# A nanobody against a RelE/StbE toxin, mutation by mutation

The starting design is a nanobody that lays its framework face and CDR3 loop against the C-terminal region of its target, a type II toxin-antitoxin mRNA interferase toxin of the RelE/StbE family from Methanosarcinales.

Target: MICLWGDVVNYDLLYTSTFKKQIERFKKKDKALMGELMKKVEKLRDLPYSGKPLKYRLSYHRSLRVKGKYRLIYSVDETKSTVTLVAFGHRKEVYGLMLFSFKEDPGE

Starting nanobody: QLQLVESGGGLVQAGGSLRLSCTASGSYKAIGWFRQGPGKEREFVAYIEAGSGSTYYADSVKGRFTISRDNAKNTLYLQMNSLKSEDTAVYYCAAARERYHLDLVWGKGTRVTVSS

The two are predicted to dock like this:
């Protein structure tokens, strides 16, 4: 596939430990939500830029809405053709987690 | 290994004030508060960065809540003024040990009930 809606590429999925822990919790809490999440995740293999880009220190990251009020946070590495699933949860919690973790690093 | 212990929750009348405390057993990069009201999702309230001392507040609490620290006691405070029934929740202390990890350390929570 050379070109479709701008250069479509099949991307491999990677997962953070944070995302894995969140998935374990949501598997027990809401199977329907997990089903919707997995549908969105599979589409990222072909359409990794479908999520909304985040701003400032989060500019490498994108957000997908899942079932209205939930957010999947992920990043794309074009060099390796990978998508890393970073975090998932309700928008009120997820953006707070991002603030805690992505404020400016004062150095090593 | 980092542990967070909250205290100071209780029953308070609307319009009243309450101060929450959180004592940390180690170091962190950022520390703050989340809350979860009855039947609601857990939401961000406020945080402070360990190094710079920079603070940030959720819009719903700006002007009413103040976050501060006593570094000698390794203790975080949340001063809550002009309390409303909407502030009824379990309040959790949370800390980031590392940058670029979203796996926060959490306390057990302290309950705040605001009666009308």
């Amino acid at each position: 596939m050379i070109c479709l809606w701008g250069d479509v590429v099949n991307y491999d999925l990677l997962y953070t430990s944070t995302f894995k822990k969140q998935i374990e919790r949501f598997k027990k809490k809401d199977k329907a939500l997990m089903g919707e999440l997995m549908k969105k995740v599979e589409k990222l293999r072909d359409l990794p830029y479908s999520g909304k880009p985040l701003k400032y220190r989060l500019s490498y990251h994108r957000s997908l809405r899942v079932k209205g009020k939930y957010r999947l946070i992920y990043s794309v590495d074009e060099t390796k053709s990978t998508v890393t699933l970073v975090a998932f949860g309700h928008r009120k919690e997820v953006y707070g987690l991002m603030l805690f973790s992505f404020k400016e690093d004062p150095g090593e | 290994q980092l542990q967070l212990v909250e205290s100071g929750g209780g029953l308070v009348q609307a319009g009243g004030s309450l101060r929450l405390s959180c004592t940390a057993s180690g170091s962190y990069k950022a520390i703050g508060w989340f809350r979860q009201g009855p039947g609601k999702e857990r939401e961000f309230v406020a945080y402070i960065e360990a190094g710079s001392g920079s603070t940030y507040y959720a819009d719903s609490v700006k002007g009413r809540f103040t976050i501060s620290r006593d570094n000698a006691k390794n203790t975080l405070y949340l001063q809550m003024n002009s309390l409303k029934s909407e502030d009824t929740a379990v309040y959790y202390c949370a800390a980031a040990r590392e940058r670029y990890h979203l796996d926060l350390v959490w306390g057990k929570g302290t309950r705040v009930t605001v009666s009308s």

All structures and binding outcomes here are computational predictions, and none has been measured. Numbering is sequential along each chain, not by an antibody scheme.

Binder F34, F44, Y47, A96 and L104 surround target F100. In CDR3, Y100 and H101 hydrogen-bond to target S101, while L102 lies against target V86, A87, L97, M98 and F102. Binder E41 and R42 form salt bridges with target K29 and E93, respectively.

## Step 1: A96Y

A96Y scores below the starting design, which remains the baseline. The alanine rests against target F100, and there may be no room for a ring. The tyrosine variant cannot be placed reliably, so crowding is only an inference.

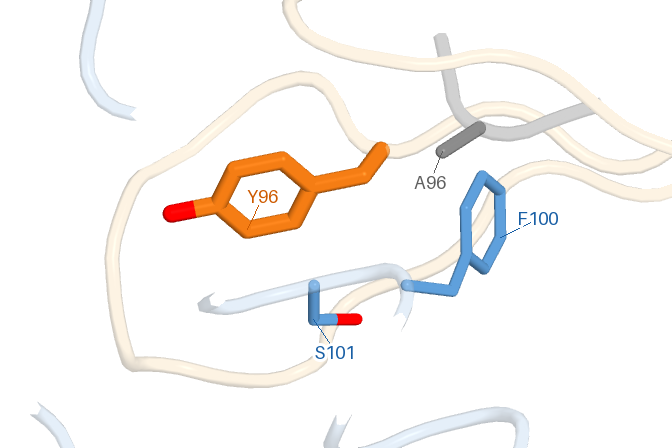
A96Y near target F100 and S101, with the old side chain gray, the new one orange and target residues blue. Each close-up shows one of several predicted models, with close polar atoms joined by dashes; the text goes by what most predictions agree on, which may be fewer bonds.

## Step 2: A30R

A30R is superior by the score and becomes the baseline. Alanine hardly reaches target F100, whereas arginine lies against it and hydrogen-bonds to the target backbone at F100 and K103. A long side chain tipped with hydrogen-bond donors probably suits the carbonyls where the target helix gives way to a loop.

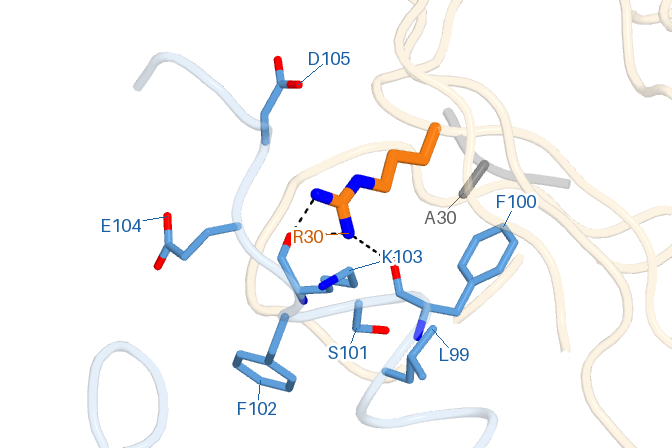
A30R beside target L99 through D105.

## Step 3: A94V+A95V

This pair scores above the baseline, and both mutations are carried forward. Binder position 94 goes from grazing target F100 to packing against it, while position 95 stays marginal. Better filling around the ring is a plausible reason, though this step cannot separate the two valines.

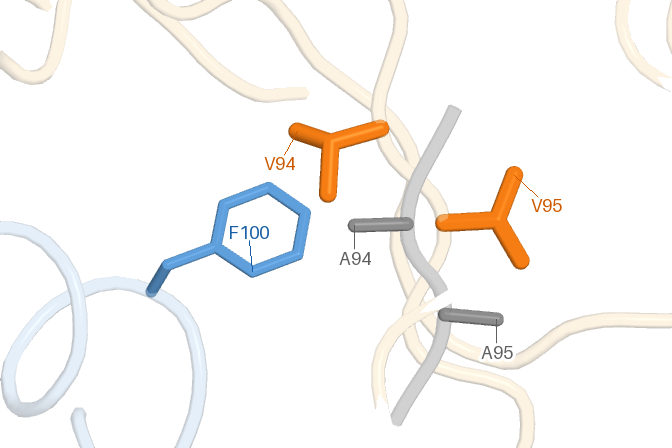
A94V+A95V with target F100.

## Step 4: Y100D

Y100D scores about level with the baseline and is not kept. Aspartate preserves both the backbone-to-backbone hydrogen bond with target S101 and the contact with target F102, suggesting that the aromatic ring is dispensable.

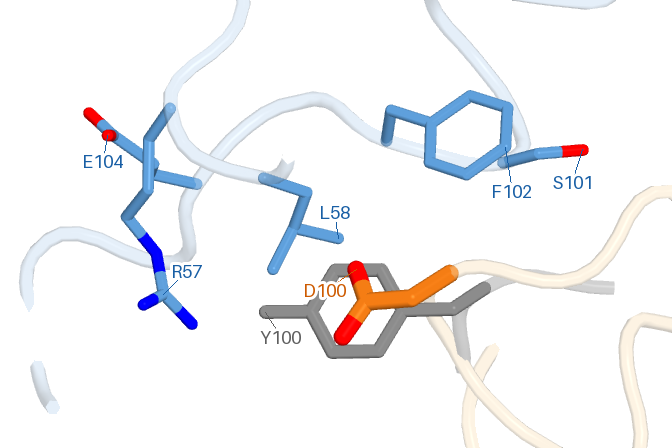
Y100D with target R57, L58, S101, F102 and E104.

## Step 5: G51N+R99Y

Together, G51N and R99Y are inferior by the score. Binder position 51 has no consistent target contact in either form. R99 only skims the target's tail; tyrosine settles against target K103, but binder R30 and Y47 lose their contacts with that lysine. The new contact may displace more useful ones, although G51N could also contribute.

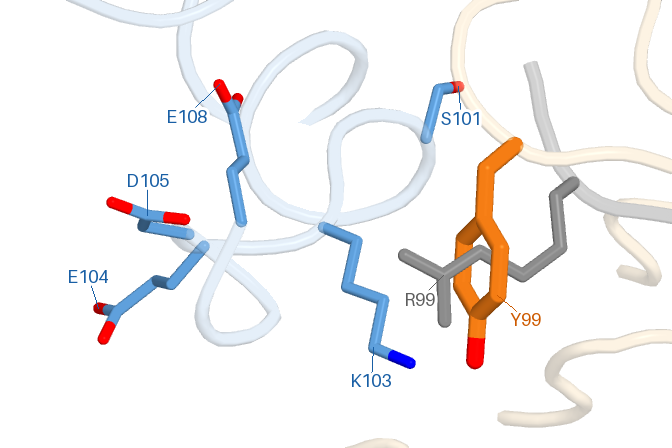
R99Y near target S101, K103, D105 and E108.

## Step 6: R30A+V94A

Restoring both alanines scores far below the baseline. The hydrogen bonds to the target backbone at F100 and K103 disappear, and both binder positions now only brush F100. Binder V95 is still present and evidently cannot sustain the earlier gains alone.

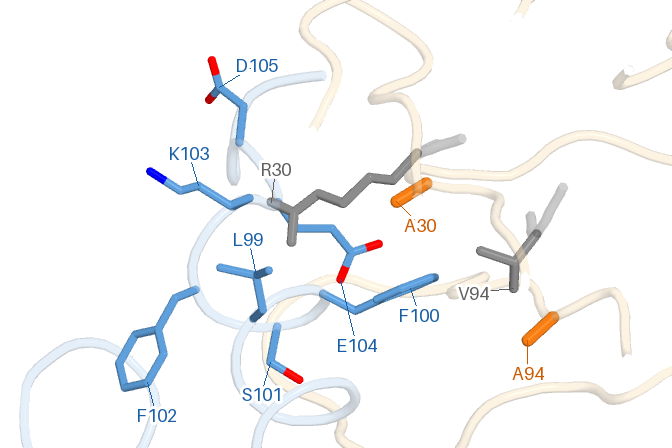
R30A+V94A alongside target L99 through D105.

## Step 7: R99Y+Y100L

R99Y+Y100L is inferior by the score. The new tyrosine contacts target F102 and K103, and binder R30 again loses its bond to K103. Leucine keeps the contact with target F102 but lacks the backbone pairing with S101. The added packing apparently fails to repay the lost hydrogen bonds.

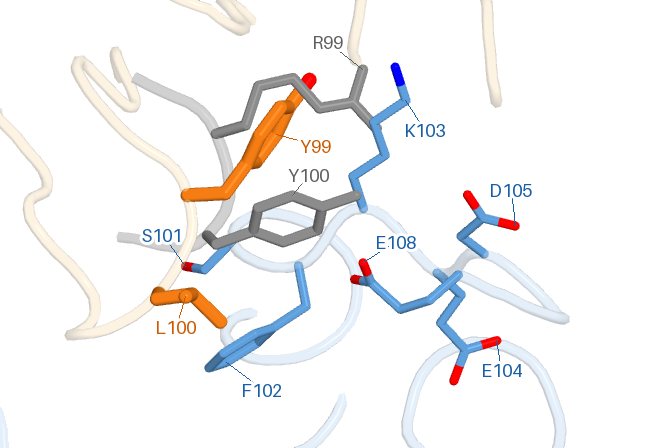
R99Y+Y100L with target S101 through D105 and E108.

## Step 8: G32S+R99N

With G32S+R99N, the design scores far below the baseline. Serine makes fuller contact with target F100 than glycine does, while asparagine, like the arginine before it, only grazes the target. The nanobody shifts, losing the bond from R30 to target K103 and the salt bridge from R42 to target E93. Either mutation could be responsible.

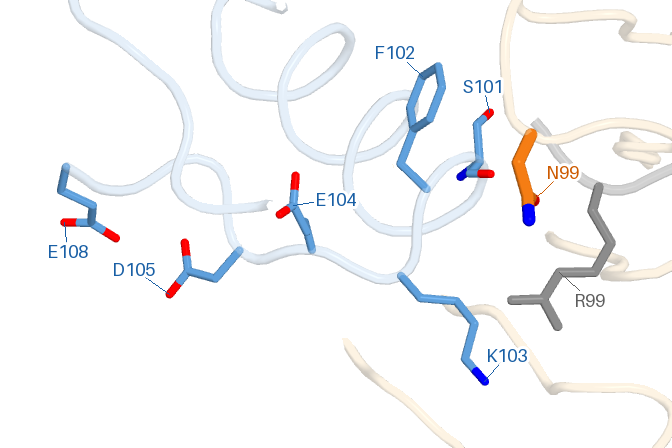
R99N near target S101, F102 and K103.

## Step 9: S54T

S54T leaves the score essentially unchanged, so serine stays. Threonine turns a glancing contact with target D105 into a hydrogen bond and also meets target P106. Contacts with this possibly mobile tail may be worth little.

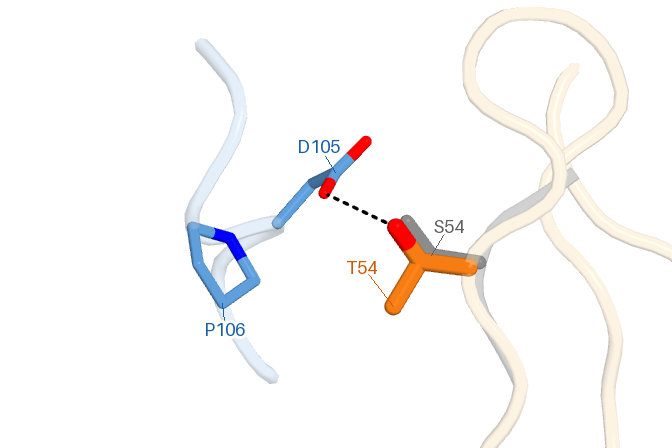
S54T with target D105 and P106.

## Step 10: L102I

L102I scores above the baseline and joins A30R+A94V+A95V. Isoleucine keeps leucine's contacts with target T18, V86, L97 and F102, trades M98 for T16, and recovers a backbone hydrogen bond to T18 seen in the starting design. Binder D103 now hydrogen-bonds to T18 too, and binder R99 reaches target E108. Branching nearer the backbone may seat this stretch of CDR3 better.

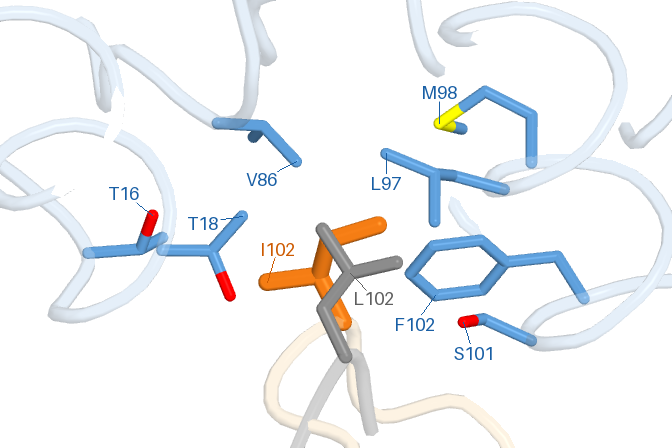
L102I among target T16, T18, V86, L97, M98 and F102.

## Step 11: H101A

By the score, H101A is inferior to the new baseline. The backbone hydrogen bond to target S101 goes, as does the contact between binder R99 and target E108. Since alanine has the same backbone groups, histidine presumably helps by shaping the loop.

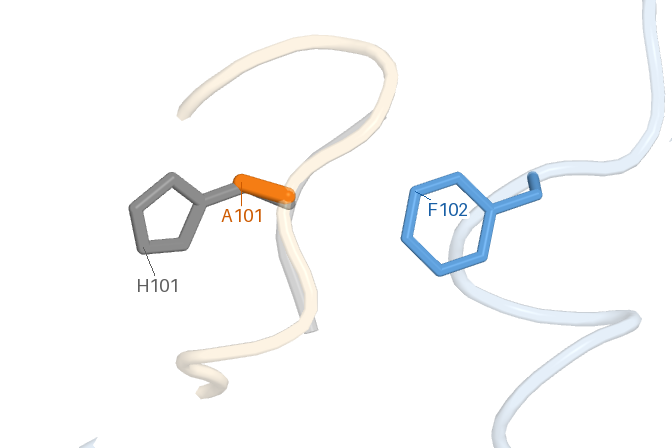
H101A beside target F102.

## Step 12: R30N+V95A

This combination scores far below the baseline. Asparagine retains the packing and backbone hydrogen bond at target F100 but misses K103, and binder R42 loses its salt bridge. Binder position 95 scarcely meets the target either way. The shorter reach at 30 is the likelier cause, though V95 might support the nanobody's fold.

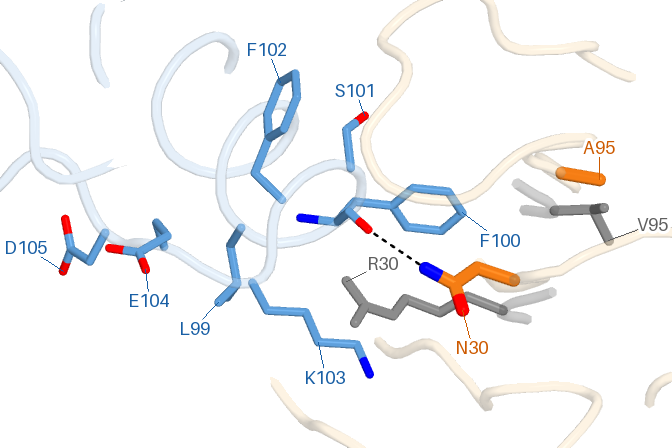
R30N+V95A with target L99 through D105.

## Step 13: I102Q

I102Q is far inferior by the score. Glutamine keeps the backbone bond to target T18 but stops packing against T18 and L97, and binder D103 exchanges its T18 bonds for one to target S17. A polar amide seems poorly suited to this largely hydrophobic patch.

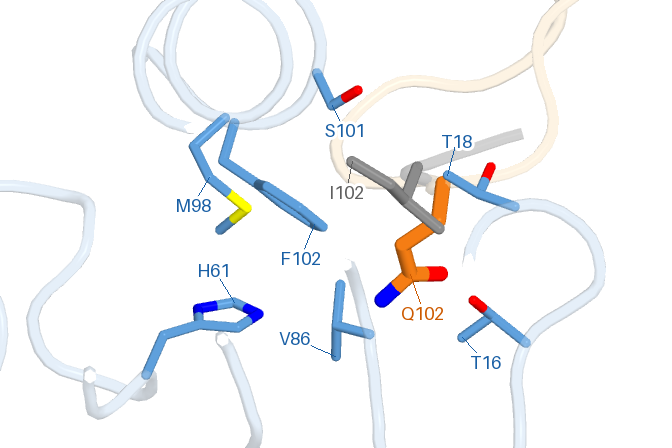
I102Q among target T16, T18, V86 and F102.

## Step 14: I102P

Proline at the same position scores below the baseline. It too gives up packing against target T18 and L97, but binder D103 keeps its T18 bonds. That, together with proline's nonpolar ring, may explain why it costs less than glutamine.

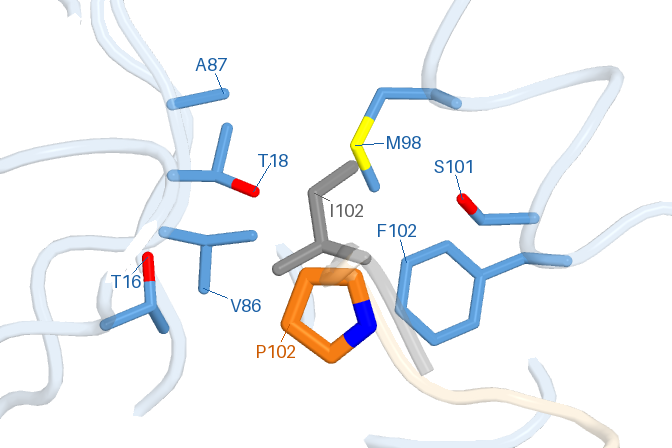
I102P with target T16, T18, V86, A87 and F102.

## Step 15: R30A+D103Y

R30A+D103Y scores far below the baseline. Alanine still contacts target F100 but makes neither of arginine's hydrogen bonds. Tyrosine finds no lasting partner, whereas aspartate touches target S17 and bonds to T18. Two polar anchors go at once, so their shares of the loss are unknown.

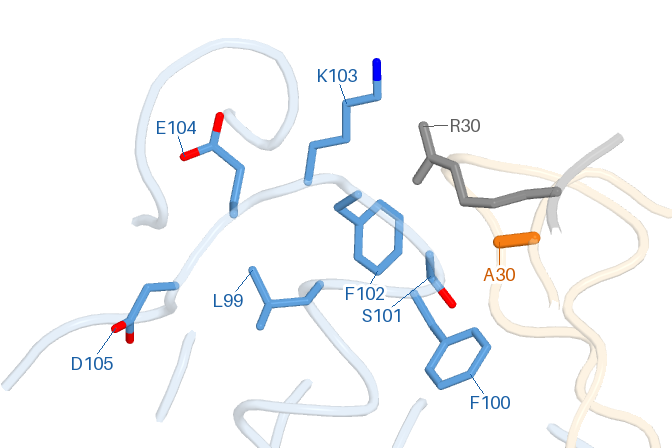
R30A beside target L99 through D105.

## Step 16: R30Y

On its own, R30Y is far inferior by the score. The variant has no dependable predicted placement, so contacts cannot explain the result. A rigid ring with one hydroxyl is presumably a poor substitute for arginine's two-point hold on the target backbone.

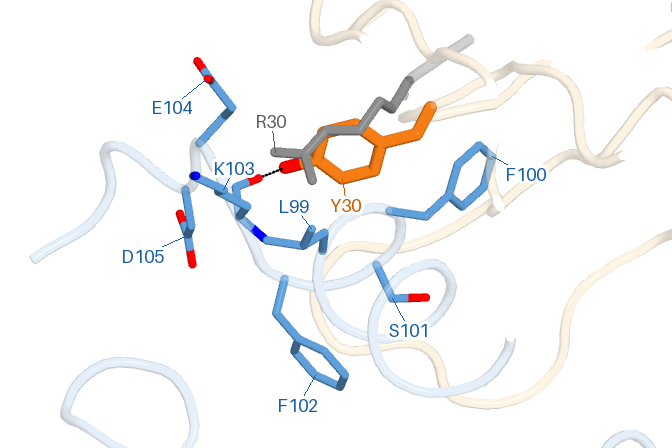
R30Y near target L99 through D105.

## Step 17: R30S+L104H

The R30S+L104H variant scores far below the baseline. Serine keeps the bond to target F100 but not to K103. Histidine retains leucine's contact with target F100 and adds hydrogen bonds to target T18, K21 and L97, yet the nanobody moves and its F44 leaves target F100. The new bonds apparently do not compensate, though the effect of L104H alone is unknown.

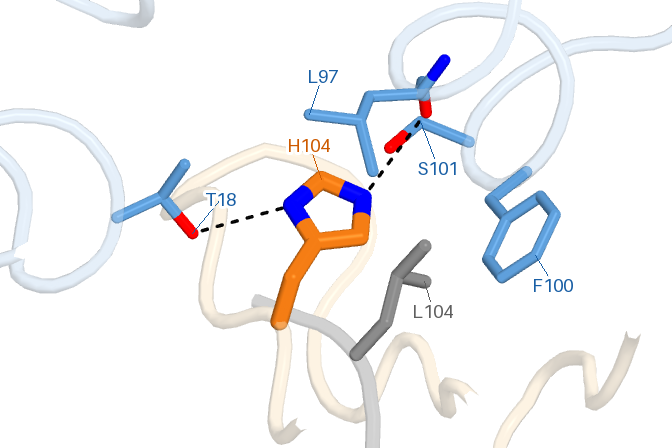
L104H with target T18, L97, F100 and S101.

## The resulting design: A30R+A94V+A95V+L102I

The best design is the baseline from step 10. It scores far above the start, and its interface is predicted with confidence.

Final nanobody: QLQLVESGGGLVQAGGSLRLSCTASGSYKRIGWFRQGPGKEREFVAYIEAGSGSTYYADSVKGRFTISRDNAKNTLYLQMNSLKSEDTAVYYCVVARERYHIDLVWGKGTRVTVSS

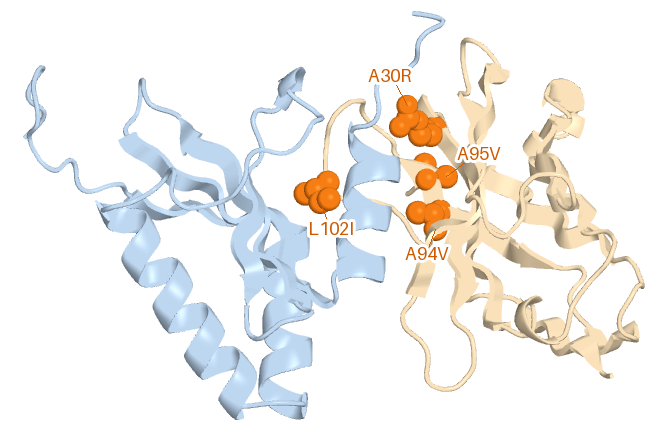
The whole final complex, with the target pale blue, the binder pale orange and the side chains of A30R+A94V+A95V+L102I as orange spheres.

## What this target wants from a binder

The predictions favor a close hydrophobic enclosure for target F100, built from binder F34, F44, Y47, V94, A96 and L104. Modest enlargement to valine at 94 and 95 together helps, while tyrosine at 96 is disfavored.

At binder position 30 they favor arginine, which reaches the target backbone at both F100 and K103. Every variant that replaces it scores far lower. The variants that replace binder R99, always alongside another mutation, also lose the K103 bond and score lower, so arginine is the safer choice there too.

In CDR3, predicted binding is best with isoleucine at 102, against target T16, T18, V86, L97 and F102; leucine, proline and glutamine all score below it. Keep binder H101 and D103, which hydrogen-bond to target S101 and T18, respectively. Binder position 100 tolerates aspartate, and 54 tolerates threonine. Above all, avoid buying new contacts at the cost of the enclosure around target F100 or the hydrogen bonds along the backbone beside it.